Engineer: The target is an AraC family transcriptional regulator from Oceanospirillaceae.

Target sequence: MKLFFSVLFLLTCTYANAEDAAIRQDVESVKQSVLELNKDLYQLEKDLLSPATTRAAFHLSLSHGEYFEPLSIELSVDGESQIQHIYTERQVKALRMGAVQPLGDVNLSPGKHTVRAVVRGVDHLGQGRELIAEDIVEKTSKPLLTELVIQDFEERQSARVQLKYW

Starting nanobody, numbered sequentially along its chain: QVQLQESGGGLVQAGGSLRLSCAKSGRTFSTLSMGWFRQAPGKEREFVAAILWLSGITNYADSVKGRFTILRDKGMNTAYLQMNSLEPEDTAVYYCAAYLENRETGELYQFWGQGTQVTVSS

Modelled complex:
Amino acid sequence: MKLFFSVLFLLTCTYANAEDAAIRQDVESVKQSVLELNKDLYQLEKDLLSPATTRAAFHLSLSHGEYFEPLSIELSVDGESQIQHIYTERQVKALRMGAVQPLGDVNLSPGKHTVRAVVRGVDHLGQGRELIAEDIVEKTSKPLLTELVIQDFEERQSARVQLKYW
Amino acid sequence: QVQLQESGGGLVQAGGSLRLSCAKSGRTFSTLSMGWFRQAPGKEREFVAAILWLSGITNYADSVKGRFTILRDKGMNTAYLQMNSLEPEDTAVYYCAAYLENRETGELYQFWGQGTQVTVSS
């Protein structure tokens, strides 16, 4: 009787342990996904809280995009690459619908900096193009807020990119 | 290390149809766009049609709008140019053009096919 109950208890424990192990594996998978999300959110919060005295935020927009489809962008400051992005189909579609893409923040010391952006893409004829914007920007103690505007020029059936300030 | 294989040209009577294809081979490069340009004897090469691989957006020269249709098959890395209601003025060598990215280096290259003769007789 006691040995029989011990064997039955071991069978129920092993069956419950197998079900518990499957539940723990699912919970562990969800925990890992949550931990990765928390890490990404912490990194984003840290980036967004950059000191105003050094913060430079860059954005990108595409006007109608009839003459240019962006594929990638590299933004450099004082000759050093700071931001690199490769566009997905969904992102390009959002840009054509008028979305403004946050490219990211860069910490710049007060004073003058040379900003250079190279946008690589294809024109309306399927030919490869590079659009280049370069400007000298003045970083003050206030956040520097900027936008790269890719704008169509119907007369020349082409596009260009310009750095604009908010 | 990349080839554009073109096919589908030939001789056709006015009002007829032809279908060109351009297939990219190899895994070293990814396709960003494909299209066709054409060159008639004694004339400059001119744009015909293009399709952007990422968005699927198509563009056509005014002279072929409504008659030609460009299509892509992403799985086959192939573009097709369906040419309907052909006119003698469509007689030219048709060149496939592809804008490609080297997957290993990220470098971007423009490639051209060997050309395919299309002849439209009266």
């Amino acid at each position: 009787m006691k040995l029989f109950f011990s064997v039955l208890f071991l069978l129920t424990c092993t069956y419950a342990n197998a079900e518990d192990a499957a539940i723990r594996q699912d919970v562990e998978s969800v925990k890992q996904s949550v931990l990765e999300l928390n890490k990404d959110l912490y990194q984003l919060e840290k980036d967004l809280l950059s000191p105003a005295t050094t913060r430079a935020a860059f954005h990108l927009s595409l006007s109608h995009g009839e003459y240019f489809e962006p594929l990638s962008i590299e933004l450099s400051v004082d000759g050093e690459s700071q931001i690199q992005h490769i566009y997905t189909e969904r992102q390009v579609k959002a840009l054509r619908m008028g979305a403004v893409q946050p490219l990211g923040d860069v910490n710049l010391s007060p004073g003058k900096h040379t900003v250079r952006a190279v946008v690589r893409g294809v024109d309306h004829l399927g030919q490869g193009r590079e659009l280049i914007a370069e400007d000298i920007v003045e970083k003050t103690s206030k956040p520097l807020l900027t936008e790269l505007v890719i704008q169509d020029f119907e007369e020349r059936q082409s596009a260009r990119v310009q750095l604009k300030y908010w | 290390q990349v080839q554009l294989q073109e096919s589908g040209g030939g001789l056709v009577q006015a009002g007829g149809s032809l279908r060109l294809s351009c297939a990219k081979s190899g895994r070293t490069f990814s396709t960003l766009s494909m299209g066709w340009f054409r060159q008639a004897p004694g004339k400059e090469r001119e744009f015909v049609a293009a399709i952007l691989w990422l968005s699927g957006i198509t563009n056509y020269a005014d002279s072929v709008k409504g008659r030609f249709t460009i299509l892509r098959d992403k799985g086959m890395n192939t573009a097709y140019l369906q040419m309907n209601s052909l006119e003698p003025e469509d007689t030219a060598v048709y060149y496939c053009a592809a804008y490609l990215e080297n997957r290993e280096t990220g470098e971007l290259y423009q490639f051209w096919g060997q050309g395919t003769q299309v002849t439209v007789s009266s």

Analyst: Every structure and outcome here is computed rather than measured in a lab.

Engineer: Does editing the binder's Ser33 to Trp loosen its hold on the target?

Analyst: Yes, the predicted hold is reduced. In CDR1, Ser33 rests against the target's Gly126 and hydrogen bonds to its backbone. The variant has no reliable placement, perhaps because an indole ring cannot fit so close to the target's main chain.

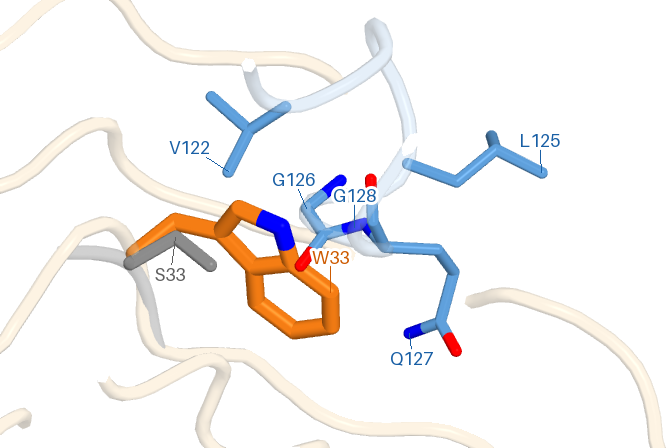
Ser33 to Trp is overlaid near target Val122 and Gly126, with the old side chain gray, the new one orange and target residues blue. Each close-up shows one of several predicted models, with close polar atoms joined by dashes; only those that persist from model to model count as bonds in the text.

Engineer: With Leu32 to Ile, Ser55 to Asp and Tyr99 to Lys together, is binding stronger or weaker?

Analyst: Weaker, as modelled. In the parent sequence, Leu32 touches target Leu71, Ser55 hydrogen bonds to target Glu69, and Tyr99 lies against target Val122 and Gly128. The variant's position is uncertain. Asp55 might repel Glu69, but no single edit can be blamed.

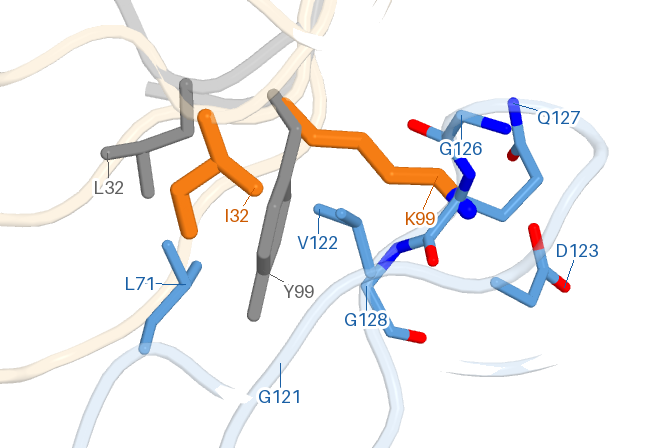
Tyr99 to Lys and Leu32 to Ile are overlaid near target Leu71, Val122 and Gly128.

Engineer: How does Leu108 to Asp, in CDR3, look for binding?

Analyst: Unremarkable, with predicted binding about unchanged. Leu108 leans on the target's Arg120, whereas Asp108 forms a salt bridge with the target's Arg90 in a different binding arrangement. That alternative offers no clear gain, so the starting design remains the parent sequence.

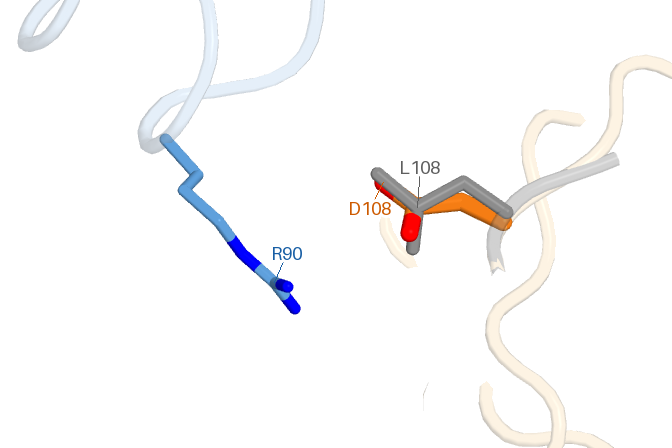
Leu108 to Asp appears beside target Arg90, with the old binder laid onto the new pose.

Engineer: Would I regret ordering Tyr99 to Glu, Glu101 to Leu and Arg103 to Lys, all in CDR3?

Analyst: No, predicted binding improves greatly, and all three edits enter the parent sequence. Glu99 keeps the contacts with target Val122 and Gly128 and adds a hydrogen bond to the Gly128 backbone. Leu101 and Lys103 graze target Ile86, where their predecessors had no steady contact.

Elsewhere, the binder's Gly106 backbone gains a hydrogen bond to target Ser72, and Leu108 reaches target Gly121. Binder Leu54 trades target Thr88 for Leu71, while Leu52 loses target Val122. CDR3 seems better seated, though the credit cannot be divided among the edits.

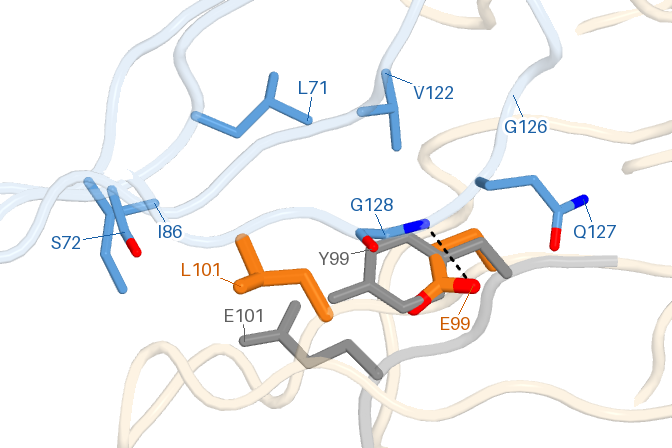
Tyr99 to Glu and Glu101 to Leu are shown with target Ile86, Val122 and Gly128.

Engineer: Do Ser33 to Ala, Ser55 to Gly and Lys103 to Thr give stronger binding than this parent sequence?

Analyst: No, computed binding weakens sharply, and no dependable arrangement emerges. The edits remove the hydroxyls of the serines that bond to target Gly126 and Glu69, along with the lysine that brushes target Ile86. Lost hydrogen bonds are a plausible cause, but this variant does not isolate them.

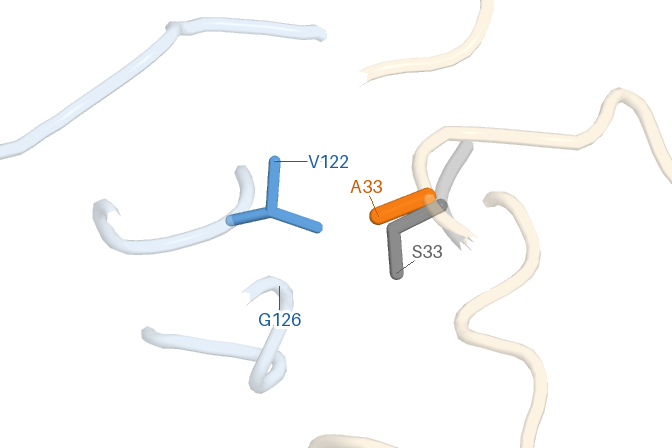
Ser33 to Ala is superimposed on the earlier pose beside target Val122 and Gly126.

Engineer: Does Asn102 to Asp reduce the binder's grip?

Analyst: No, the predicted grip becomes firmer, so Asp102 joins the parent sequence. Neither residue makes steady contact with the target, so the contacts do not explain the gain. An effect on the shape or charge of CDR3 is possible.

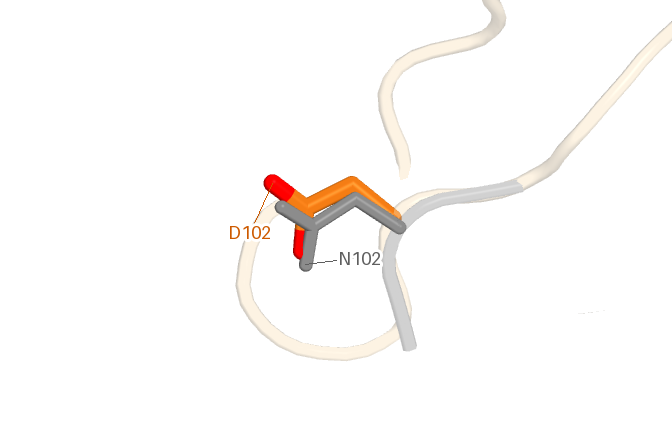
Asn102 to Asp is shown with no target residue close enough to draw.

Engineer: Pick the word for binding after Glu107 to Leu: stronger or weaker?

Analyst: Weaker, by a large predicted margin. Glu107 in CDR3 forms a salt bridge with target Arg120 while sitting near the like charge of target Glu130. Leucine removes both the attraction and the repulsion, and the binder can no longer be placed with confidence. That suggests the salt bridge is worth more than the repulsion costs.

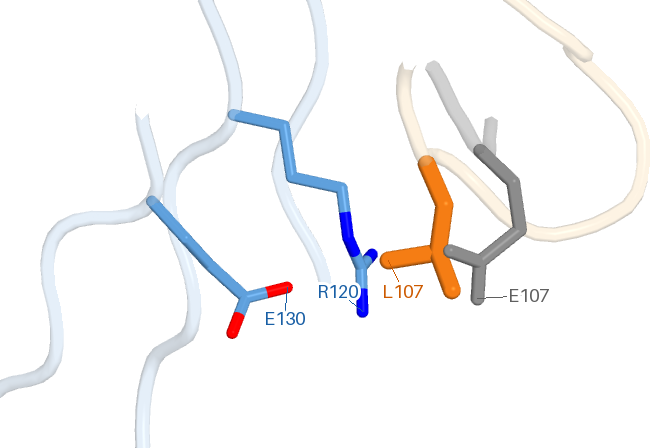
Glu107 to Leu is overlaid near target Arg120 and Glu130.

Engineer: How does Leu108 to Thr look?

Analyst: Poor; modelled binding deteriorates badly, leaving no trustworthy pose. Leu108 lies against target Arg120 and Gly121, and the shorter, more polar threonine probably cannot cover that surface. Aspartate's tolerance here comes with an earlier parent sequence and a different arrangement, so it says little about this packing.

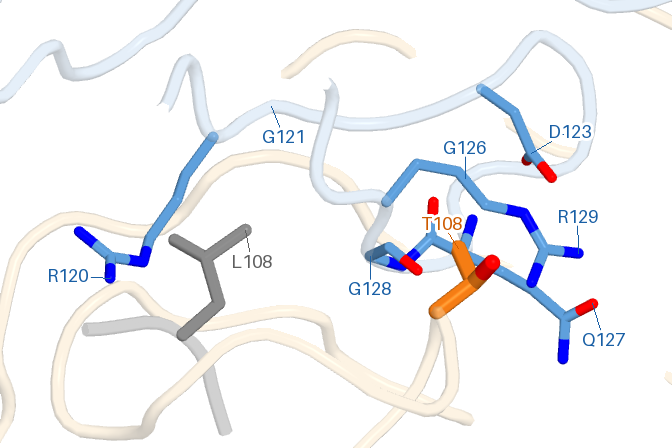
Leu108 to Thr is superimposed on the earlier pose beside target Arg120 and Gly121.

Engineer: Is Asp102 to Ser something I'd regret ordering?

Analyst: Probably; binding is expected to get much worse, and the variant's placement is unresolved. Asp102 has no steady target contact to lose, so the cause is unclear. Since aspartate outperforms both asparagine and serine, its negative charge may help indirectly.

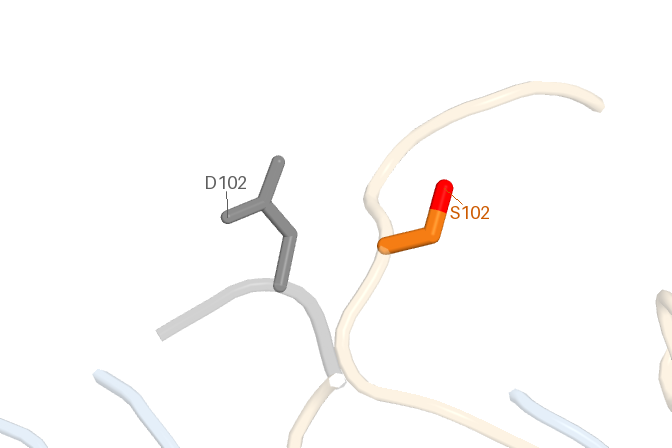
Asp102 to Ser is overlaid on the earlier pose, with no target residue near enough to show.

Engineer: Does Leu54 to Val bring stronger binding than the parent sequence has?

Analyst: No, predicted binding weakens greatly. Leu54 in CDR2 nestles against target Leu71 and Glu89, while the valine variant finds no convincing position. Valine is also hydrophobic, but it is shorter and branches nearer the backbone, so reach and shape seem to matter here.

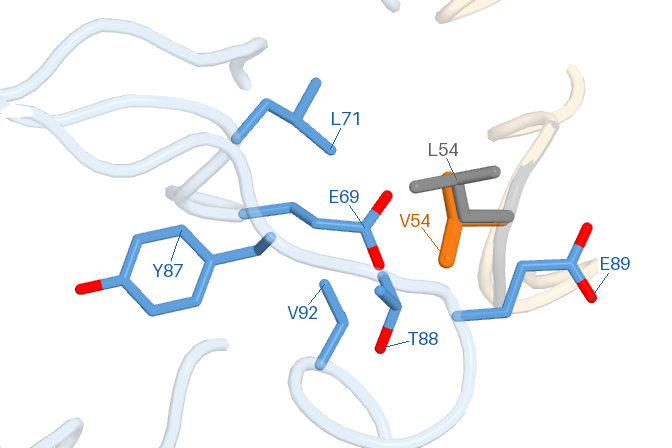
Leu54 to Val is shown among target Leu71, Glu89 and Val92.

Engineer: Does Ser33 to Asn lessen the hold on the target?

Analyst: Yes, the computed hold is much reduced, with no reliable pose. Asparagine can form hydrogen bonds, but it may be too large to reproduce serine's bond to the target's Gly126 backbone. Together with the tryptophan result, this suggests a site with little spare room.

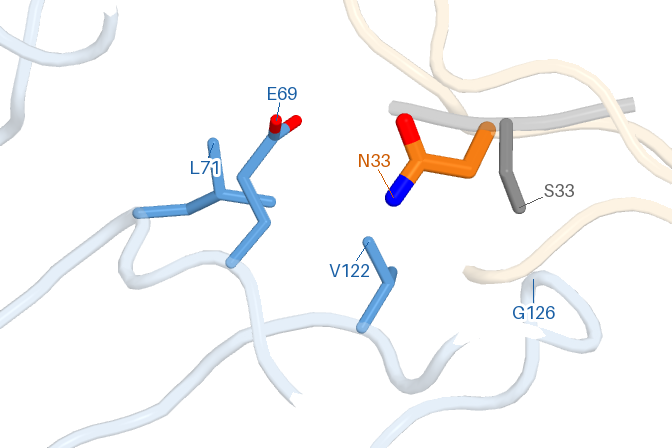
Ser33 to Asn is overlaid near target Val122 and Gly126.

Engineer: Stronger or weaker for Leu32 to Lys, Ser55 to Asp and Asn59 to Pro?

Analyst: Far weaker in the prediction, and the new contacts are uncertain. Lysine puts a charge where Leu32 meets the target's hydrophobic Leu71 and Val122. Aspartate brings an acid toward target Glu69, and proline cannot donate a hydrogen bond to the target's His124 backbone, Asn59's partner. Any of these could contribute.

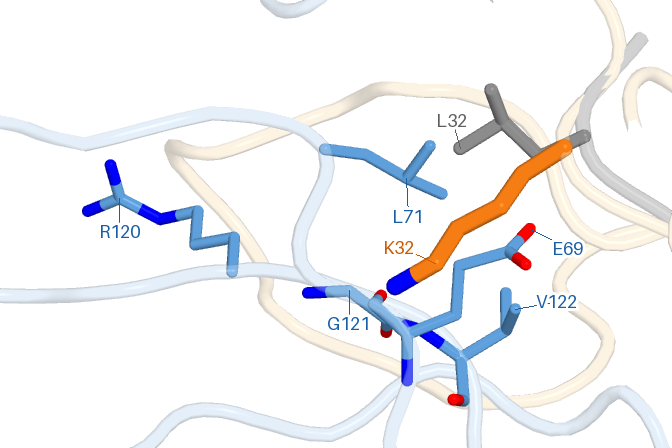
Leu32 to Lys is superimposed on the earlier pose beside target Leu71 and Val122.

Engineer: How do Leu32 to Val, Lys103 to Thr and Gln110 to Leu look together?

Analyst: Poor; predicted binding falls steeply. In the parent sequence, Leu32 contacts target Leu71 and Val122, while Lys103 and Gln110 just skim target Ile86 and Gln127, respectively. The variant sits differently, and none of its new residues touches the target steadily. The contacts do not reveal which edit drives that move.

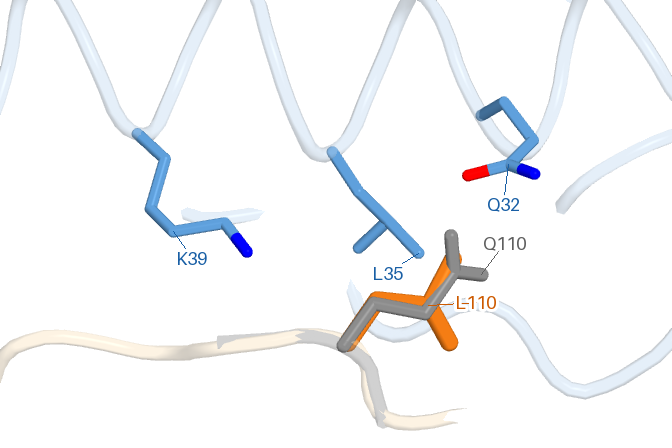
Gln110 to Leu appears near target Gln32, Leu35 and Lys39, with the old binder laid onto the new pose.

Engineer: Would I regret ordering Leu52 to Phe, binding-wise?

Analyst: Probably; modelled binding gets far worse. Leu52 in CDR2 touches target Glu69. Phenylalanine keeps that contact and adds target Phe68, Val122, Asp123 and His124, and the binder's Ser33 and Ser55 gain contacts too.

However, binder Gly106 loses its hydrogen bond to target Ser72, and Glu107 loses its salt bridge with target Arg120, along with its proximity to Glu130. The larger ring may shift the binder enough to pull CDR3 from its anchors, a cost the added packing apparently cannot repay.

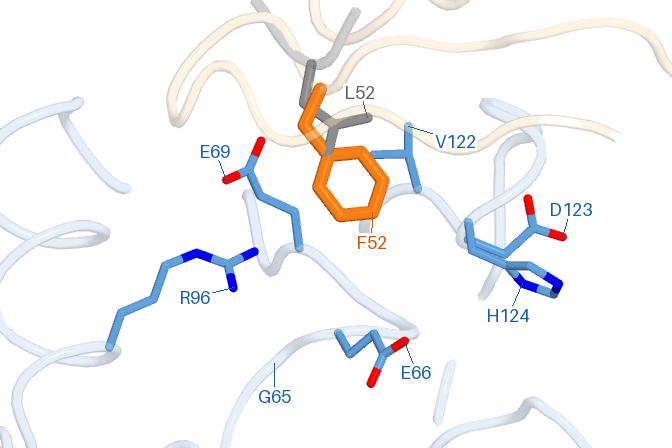
Leu52 to Phe is shown with target Glu69, Val122, Asp123 and His124.

Engineer: Does Asn59 to Tyr strengthen binding over the parent sequence?

Analyst: No, binding is predicted to weaken severely, without a well-defined placement. Asn59 in CDR2 sits against target His124 and hydrogen bonds to its backbone. Tyrosine carries its polar group much farther out, so it probably cannot make the same short link.

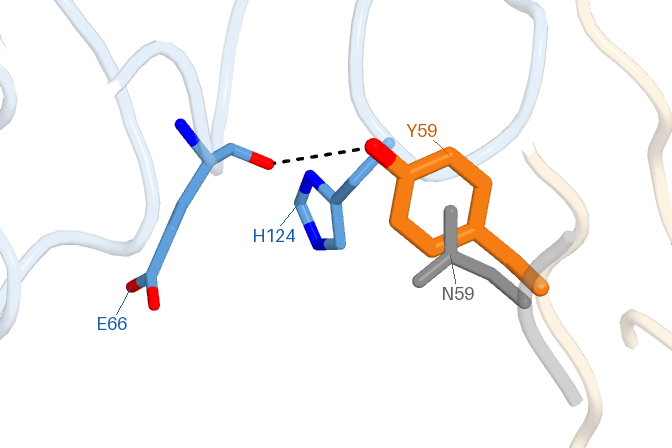
Asn59 to Tyr is shown near target Glu66 and His124.

Engineer: Does Leu32 to Val, on its own, reduce the hold?

Analyst: No, the predicted hold becomes much firmer, and the edit is kept. Leu32 in CDR1 touches target Leu71 and Val122, whereas Val32 touches only Leu71, so these contacts do not explain the gain. A smaller hydrophobic side chain may let its neighbours settle better. The earlier loss with Val32 therefore seems to come from Lys103 to Thr, Gln110 to Leu, or the way the edits combine.

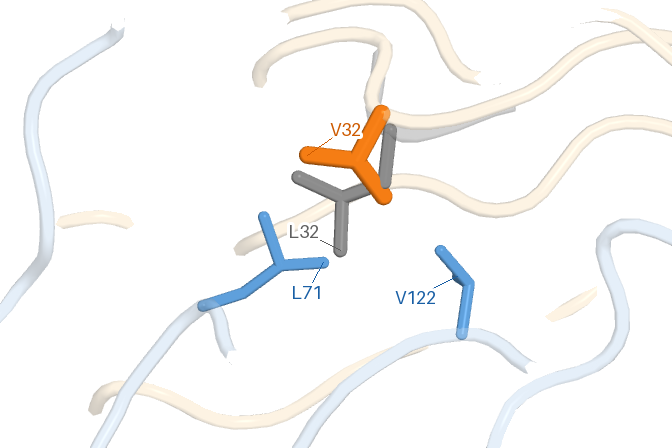
Leu32 to Val is shown beside target Leu71 and Val122.

Engineer: Which design is best overall?

Analyst: This last variant, which is predicted to bind far better than the start and has a confidently modelled interface. It carries Leu32 to Val, Tyr99 to Glu, Glu101 to Leu, Asn102 to Asp and Arg103 to Lys.

Its sequence is: QVQLQESGGGLVQAGGSLRLSCAKSGRTFSTVSMGWFRQAPGKEREFVAAILWLSGITNYADSVKGRFTILRDKGMNTAYLQMNSLEPEDTAVYYCAAELLDKETGELYQFWGQGTQVTVSS

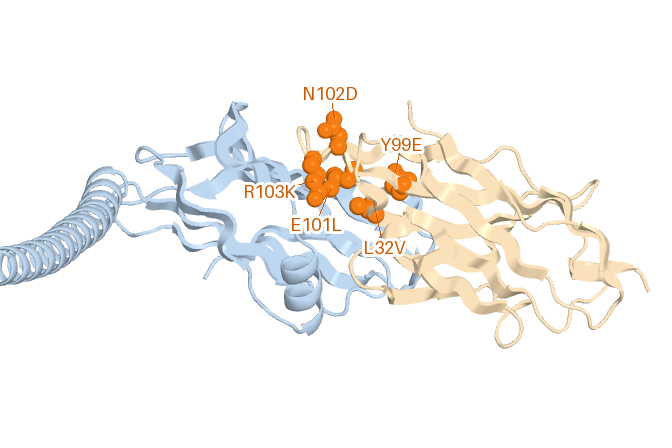
The whole final complex shows the target in pale blue and the binder in pale orange, with side chains that differ from the start as orange spheres.

Engineer: What does this target want from a binder?

Analyst: The predictions favor polar side chains that bond to the target's backbone: Ser33 to Gly126, Asn59 to His124 and Glu99 to Gly128. Around them, binder Ser55 and the Gly106 backbone hydrogen bond to target Glu69 and Ser72, while Glu107 supplies a negative charge for target Arg120. Aspartate is preferred at binder position 102 despite having no steady contact, and Glu99, Leu101 and Lys103 are supported only as a group.

They also favor closely sized hydrophobic residues: valine at binder position 32 and leucines at 52, 54 and 108. The binder's Phe37, Phe47, Ala50 and Ile57 add packing, and Lys74 pairs with target Glu89, though no variant probes them.

The predicted liabilities are extra bulk at binder positions 33, 52 and 59, shorter side chains at 54 or 108 in this pose, and loss of the acid at 102 or 107. Added contacts appear not to help when they displace the CDR3 anchors.